# Substitutions in a nanobody designed against L-rhamnose mutarotase

The target is L-rhamnose mutarotase from an Acidobacteriota bacterium, and the sequence used may be a single domain of it.

Target sequence: MRQAFILTIRPGMEERYRETHRAVWPELIVEASRAGIRNHSSFVNGRTVFVYVEADNIDEANEKLMQVPIKLRWNKFMEDILEPGSTPLEEVFHMD

Starting nanobody (VHH): EVQLVESGGGLVQAGGSLRLSCVASGITISDDSLAWYRQPPGNERDWVATIFEDRLYYADSVKGRFTVSRDNAKNTLYLQMNSLEPEDTATYYCWDRDNKIWGQGTLVTVSS

Folding the sequences together gives this model.
Amino acid sequence: MRQAFILTIRPGMEERYRETHRAVWPELIVEASRAGIRNHSSFVNGRTVFVYVEADNIDEANEKLMQVPIKLRWNKFMEDILEPGSTPLEEVFHMD
Amino acid sequence: EVQLVESGGGLVQAGGSLRLSCVASGITISDDSLAWYRQPPGNERDWVATIFEDRLYYADSVKGRFTVSRDNAKNTLYLQMNSLEPEDTATYYCWDRDNKIWGQGTLVTVSS
Repeated sequence: MRQAFILTIRPGMEERYRETHRAVWPELIVEASRAGIRNHSSFVNGRTVFVYVEADNIDEANEKLMQVPIKLRWNKFMEDILEPGSTPLEEVFHMD
Repeated sequence: EVQLVESGGGLVQAGGSLRLSCVASGITISDDSLAWYRQPPGNERDWVATIFEDRLYYADSVKGRFTVSRDNAKNTLYLQMNSLEPEDTATYYCWDRDNKIWGQGTLVTVSS
């Protein structure tokens, strides 16, 4: 299963977003993998972030991650960098 | 003054074991995300292990051989290293993510 969504970087925080994603916390990466997340990519243009993720069950993976203390700590860390909320995107084409 | 001080490094033969300690002073580390990193000679620091709350995390290269733990009463982080290999030769550092503090490092040399 595939999911894509948009996040918005707060004005002036574009480089901070890039810096934090060059060194994503290793324990967070482990927990994302344990929850079933695969192929997580974030793409940036200006203040717009396009996120792409894969999992066998996206809703279950996201639900597991929201119960993980290090994910909650990461989300808190990101509050000064990202505007709240996300914009879900509809998949309109896929090719293997 | 806030410090993390590692100890327990040394020279050991391949297949041997060592236990590293990291004693914190000037802060309480019980609620922090605490990690071990290592820097092999001539290379960058690599993540080894993390403990946060009751969860343990390991790099694939050390999983099954290394164990991270802490003793909150002694304000100390530990790394038990078993089945050591020459590739484990590095300076080992403790890292407190919440306070953003590194220790000074302790050298581990694993001989063939």

Numbering runs sequentially along each chain and follows no antibody scheme. The site on the target comprises helical residues P26, E27, V30, E31, R34, P69, I70 and R73, with W25 and V68 in loops, so it mixes nonpolar surface with charges of both signs.

All structures and all effects on binding here are computed, not measured. Each mutant is built on and compared with the template, the best design so far, which is initially the starting nanobody.

## R55D and R97Y

Binder R55, in CDR2, forms a salt bridge with target E31, touches P69 and lies near the like-charged R34. Binder R97, in CDR3, rests against target W25 and pairs with E27. The predicted outcome of R55D with R97Y is a large loss of binding to the target. No reliable binding geometry emerges. Removing both salt bridges is a plausible cause, but the substitutions cannot be separated.

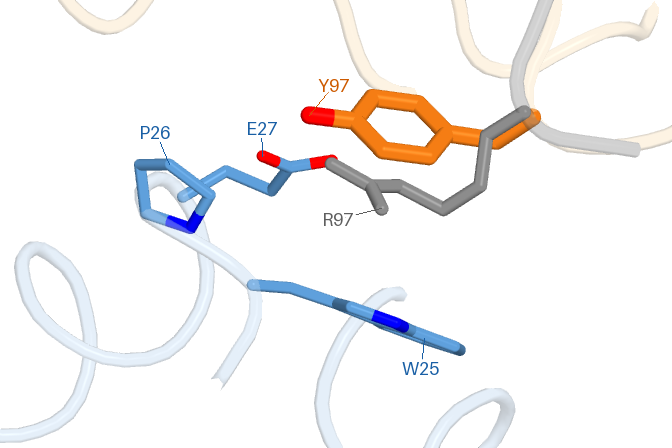
R97Y overlaid on the template's pose near target W25, P26 and E27, with the old side chain gray, the new one orange and target residues blue. The close-ups each come from a single predicted structure, whose polar contacts are dashed; the discussion ignores those that don't recur across predictions.

## F52V and R97Y

Binder F52, in CDR2, lies against target P69, I70 and R73, while binder R97 meets W25 and E27. Variant F52V/R97Y behaves as a severely compromised binder in the prediction, with no dependable placement. Valine probably covers less surface than the ring, and tyrosine cannot replace arginine's charge.

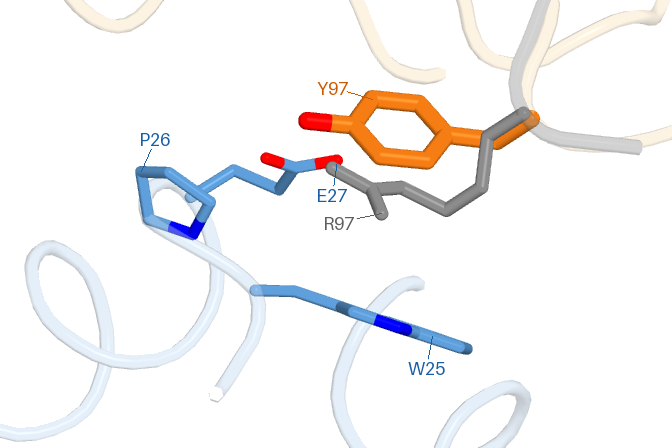
R97Y overlaid on the template's pose, beside target W25, P26 and E27.

## D98E

Binder D98, in CDR3, forms a salt bridge with target R73. With D98E, predicted binding improves. Glutamate keeps the bridge and also lies against R73, although binder S33 loses its hydrogen bond to target E27. The extra methylene may let the acid meet the arginine more comfortably. This mutant becomes the template.

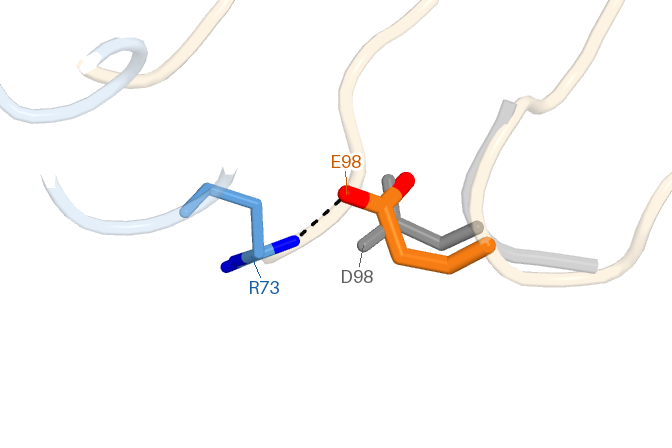
D98E beside target R73.

## T50P and R55W

Binder T50, in CDR2, touches and hydrogen-bonds to target E27. Binder R55 pairs with target E31 and contacts P69. What T50P with R55W does, basically, is reduce predicted binding sharply, leaving the complex uncertain. Proline lacks the hydroxyl and may distort the backbone, while tryptophan replaces a charge with bulk. Either could be responsible.

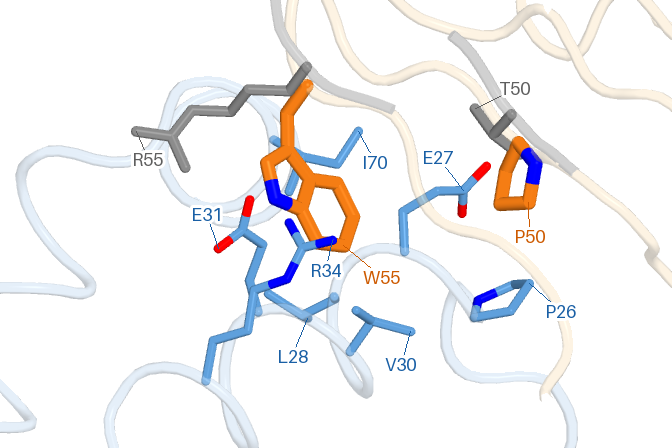
T50P and R55W overlaid on the template's pose, near target E27, V30, E31 and R34.

## Y57F

Binder Y57, in CDR2, lies along target E27, V30, E31 and R34 and hydrogen-bonds to E31. The computed outcome of Y57F is a loss of binding. Phenylalanine still touches E27, V30 and E31, but the hydrogen bond and the R34 contact are gone. Only the hydroxyl differs, which suggests that this charged stretch of helix suits a ring with a polar tip.

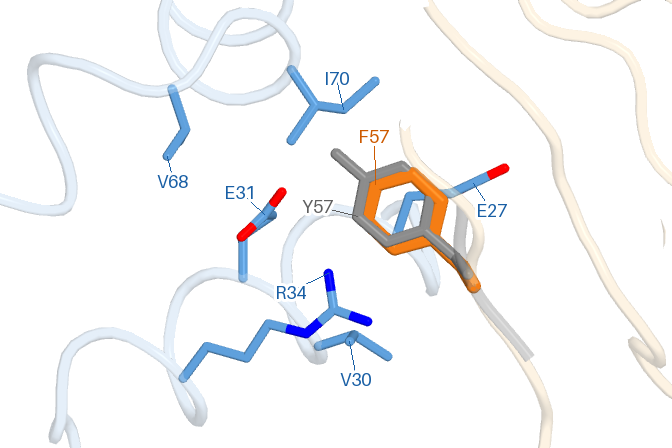
Y57F among target E27, V30, E31 and R34.

## R97H

Binder R97 contacts target W25 and forms a salt bridge with E27. Variant R97H is predicted to behave as a much poorer binder, and its position on the target is unresolved. Histidine is shorter and mostly neutral, so this lone substitution suggests that arginine's reach, its charge or both are needed.

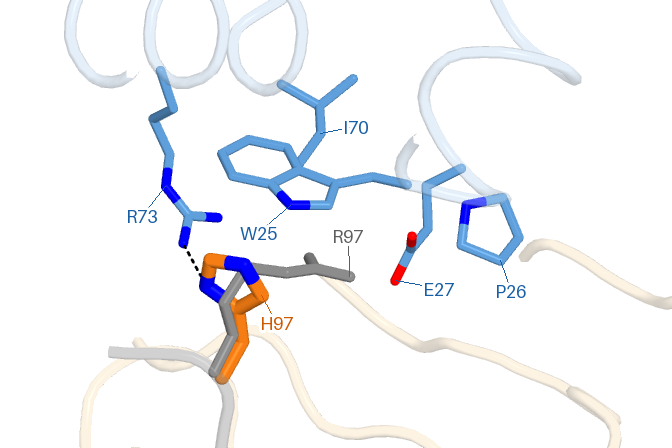
R97H with target W25, P26, E27, I70 and R73.

## D31S and E98G

Binder D31, in CDR1, only grazes target R73, whereas binder E98 lies against it in a salt bridge. With D31S and E98G, modelled binding improves. Neither new residue keeps a lasting target contact. Instead, binder D32 takes up the contact and salt bridge with R73, and binder S33 regains its hydrogen bond to target E27. Hydrogen bonds from binder T50 to target E27 and from the binder's L56 backbone to target R34 disappear, as does the close approach of binder R55 to R34.

Removing nearby acids may leave D32 free to pair with R73, though neither substitution can take the credit alone. Both are carried forward in the new template.

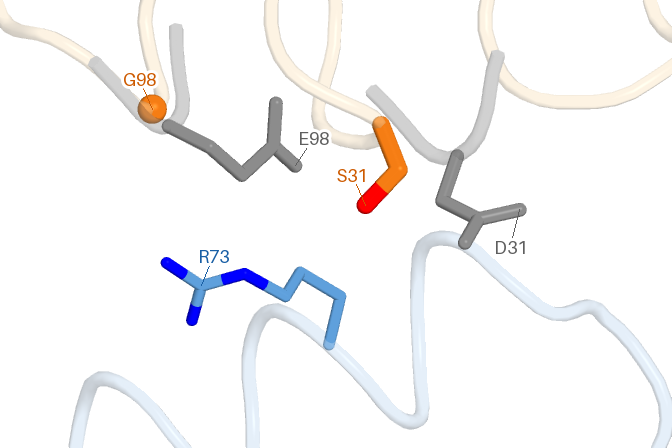
D31S and E98G around target R73.

## D32N and R55L

Binder D32 now pairs with target R73, and binder R55 pairs with E31 while touching P69. What D32N with R55L does is greatly reduce predicted binding. Asparagine makes no persistent contact, and leucine keeps only P69. Among other shifts, binder E53 leaves target P69 to pair with R73, and binder K100 nears the like-charged target R16. The new pairing apparently cannot offset the lost salt bridges.

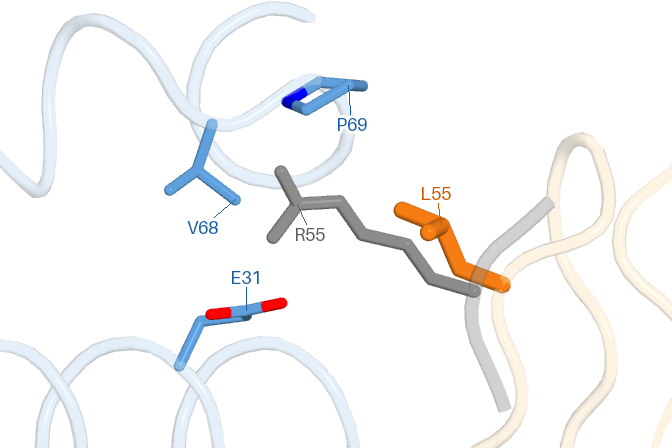
R55L beside target E31, V68 and P69.

## F52I

The ring of binder F52 spans target P69, I70 and R73. The expected outcome of F52I is a large loss of binding. Isoleucine touches target E27 and I70 but misses P69 and R73. Binder D32 also loses R73, and binder S33 its bond to E27. Hydrophobicity alone seems insufficient, and the flat ring may help hold R73 where D32 can reach it.

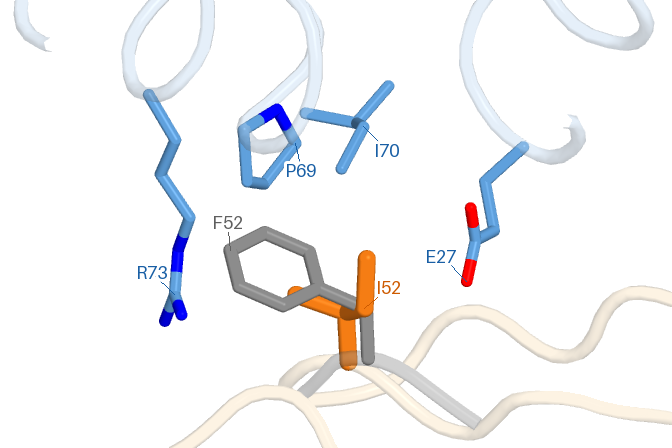
F52I among target E27, P69, I70 and R73.

## D32Q

Binder D32 sits against target R73 in a salt bridge. Variant D32Q behaves as a compromised binder in the model. Glutamine finds no stable partner on the target, and the hydrogen bond to target E27 passes from binder S33 to T50. A neutral amide is probably an inadequate stand-in for the carboxylate.

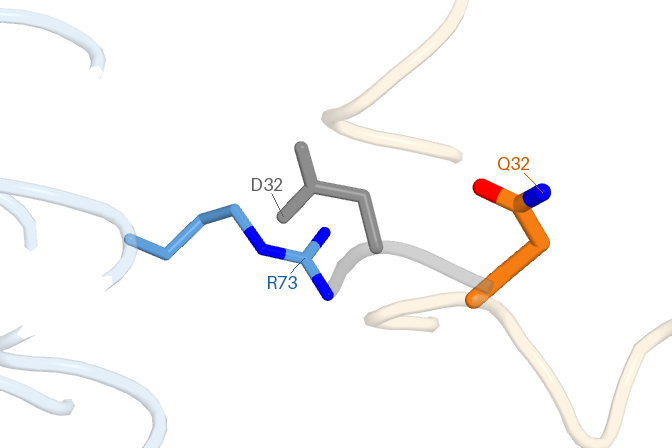
D32Q beside target R73.

## L56Y and R97T

Binder L56, in CDR2, just brushes target R34, and binder R97 engages W25 and E27. With L56Y and R97T, predicted binding weakens greatly. Tyrosine stays as marginal as leucine, while threonine holds neither of arginine's partners. The change at position 97 is the likelier cause, given R97H, but it is not isolated here.

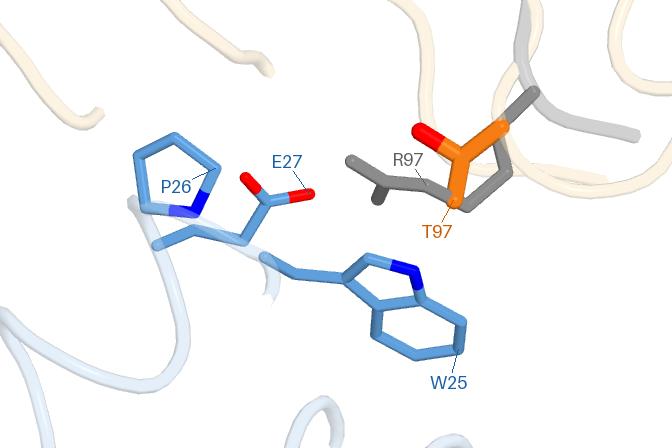
R97T near target W25, P26 and E27.

## D32E and E53Y

Binder D32 pairs with target R73, and binder E53, in CDR2, leans on P69. What D32E with E53Y does, basically, is cut computed binding steeply. No trustworthy arrangement is found. A longer acid might fit R73 poorly, or tyrosine might crowd P69, but there are no contacts to settle the matter.

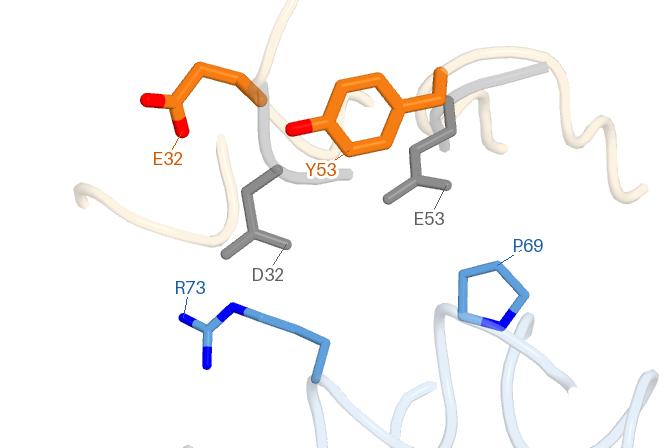
D32E and E53Y overlaid on the template's pose, with target P69 and R73.

## D32Q and Y57N

Binder D32 holds target R73, while binder Y57 covers E27, V30, E31 and R34. The predicted outcome of D32Q with Y57N is a large loss of binding, without a well-defined complex. D32Q alone costs less, so removing the aromatic ring probably adds damage of its own.

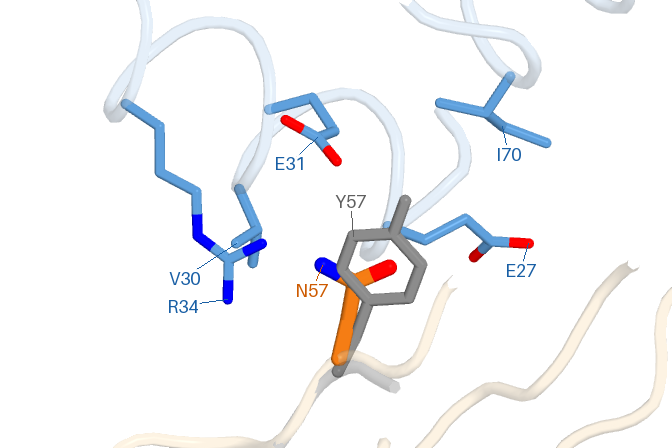
Y57N overlaid on the template's pose, near target E27, V30, E31 and R34.

## F52D and R97Q

Binder F52 covers target P69, I70 and R73, and binder R97 meets W25 and E27. Variant F52D/R97Q is modelled as a far weaker binder that cannot be placed reliably. Aspartate would bring a charge onto the nonpolar P69 and I70, and glutamine cannot form the salt bridge with E27, so both may contribute.

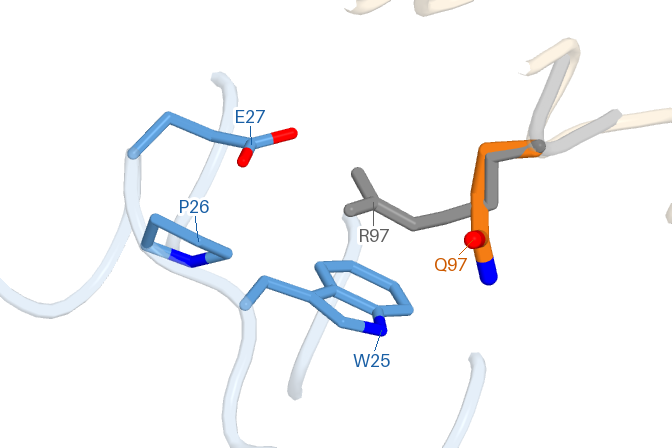
R97Q overlaid on the template's pose, beside target W25, P26 and E27.

## G98D

Binder G98 has no regular contact with the target, and this substitution restores the starting residue. With G98D, predicted binding weakens sharply. Binder D98 forms a salt bridge with target R73, while binder D32 loses its hold there. The binder's L56 backbone bonds to target R34 again, and binder R55 returns close to that positive charge.

The acids appear to compete for R73, with D32 giving the better overall arrangement. An added salt bridge can thus come at the expense of a more useful one.

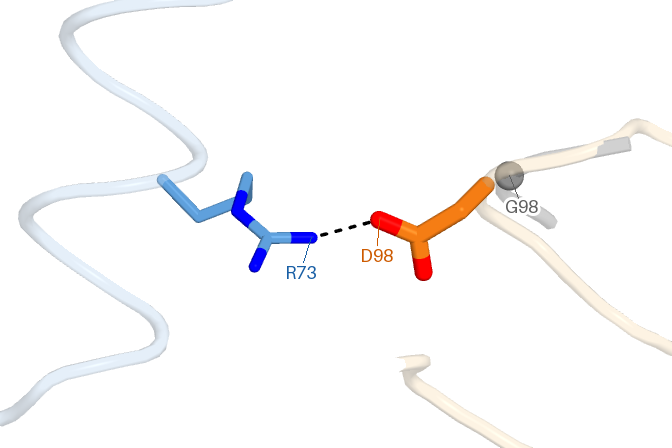
G98D beside target R73.

## Y57S and R97D

Binder Y57 lies along the target helix from E27 to R34, and binder R97 contacts W25 and E27. What Y57S with R97D does is reduce expected binding drastically. The model gives no credible docking. Serine probably leaves the helix uncovered, and aspartate may repel target E27.

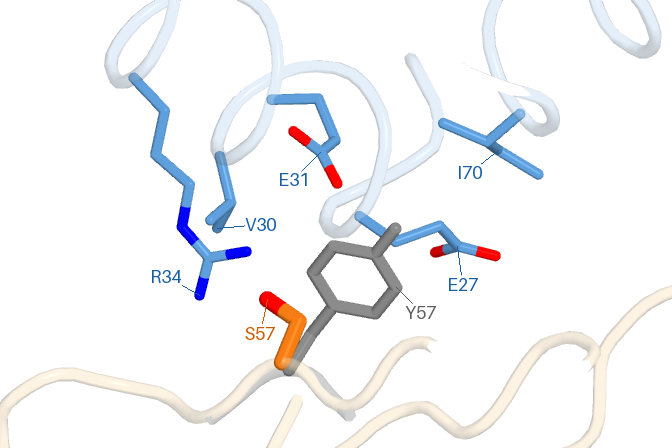
Y57S overlaid on the template's pose, with target E27, V30, E31 and R34.

## E53L and R55K

Binder E53 and R55 both touch target P69, and R55 also pairs with target E31. The computed outcome of E53L with R55K is a large loss of binding, and the bound geometry is uncertain. Lysine keeps the charge but may not reproduce arginine's hydrogen bonding. The leucine could equally be at fault.

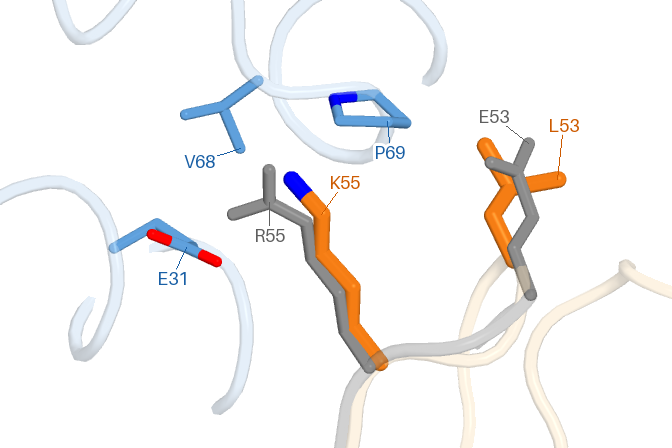
E53L and R55K overlaid on the template's pose, near target E31, V68 and P69.

## What this target wants from a binder

The best design is the template produced by D31S and E98G. It differs from the starting nanobody by D31S and D98G and is predicted to bind far better, with a confidently modelled interface.

Final sequence: EVQLVESGGGLVQAGGSLRLSCVASGITISSDSLAWYRQPPGNERDWVATIFEDRLYYADSVKGRFTVSRDNAKNTLYLQMNSLEPEDTATYYCWDRGNKIWGQGTLVTVSS

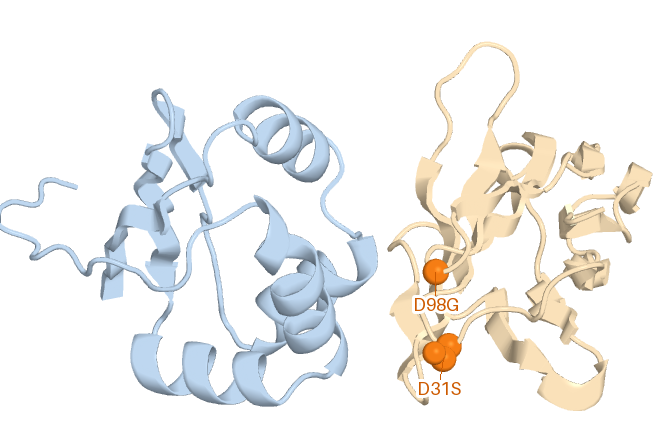
The whole final complex, with the target pale blue, the binder pale orange and the side chains that differ from the start as orange spheres.

The predictions favor aromatic residues at binder positions 52 and 57: phenylalanine over target P69, I70 and R73, and tyrosine along the helix, with its hydroxyl available to target E31. Around these rings they favor complementary charges, with binder R97 facing target E27 and W25, and binder D32 facing R73. Arginine at binder position 55, opposite target E31, also appears preferred, although it is only ever changed alongside another residue, as are binder T50 and E53. Binder S33 bonds to target E27 and framework W47 rests on target P26 and V30, but neither is varied.

The predictions also favor small, uncharged residues at binder positions 31 and 98, with direct evidence only for glycine over aspartate at 98. They disfavor a rival acid near target R73, a neutral amide at binder position 32, loss of either aromatic ring, and every replacement tried for binder R97.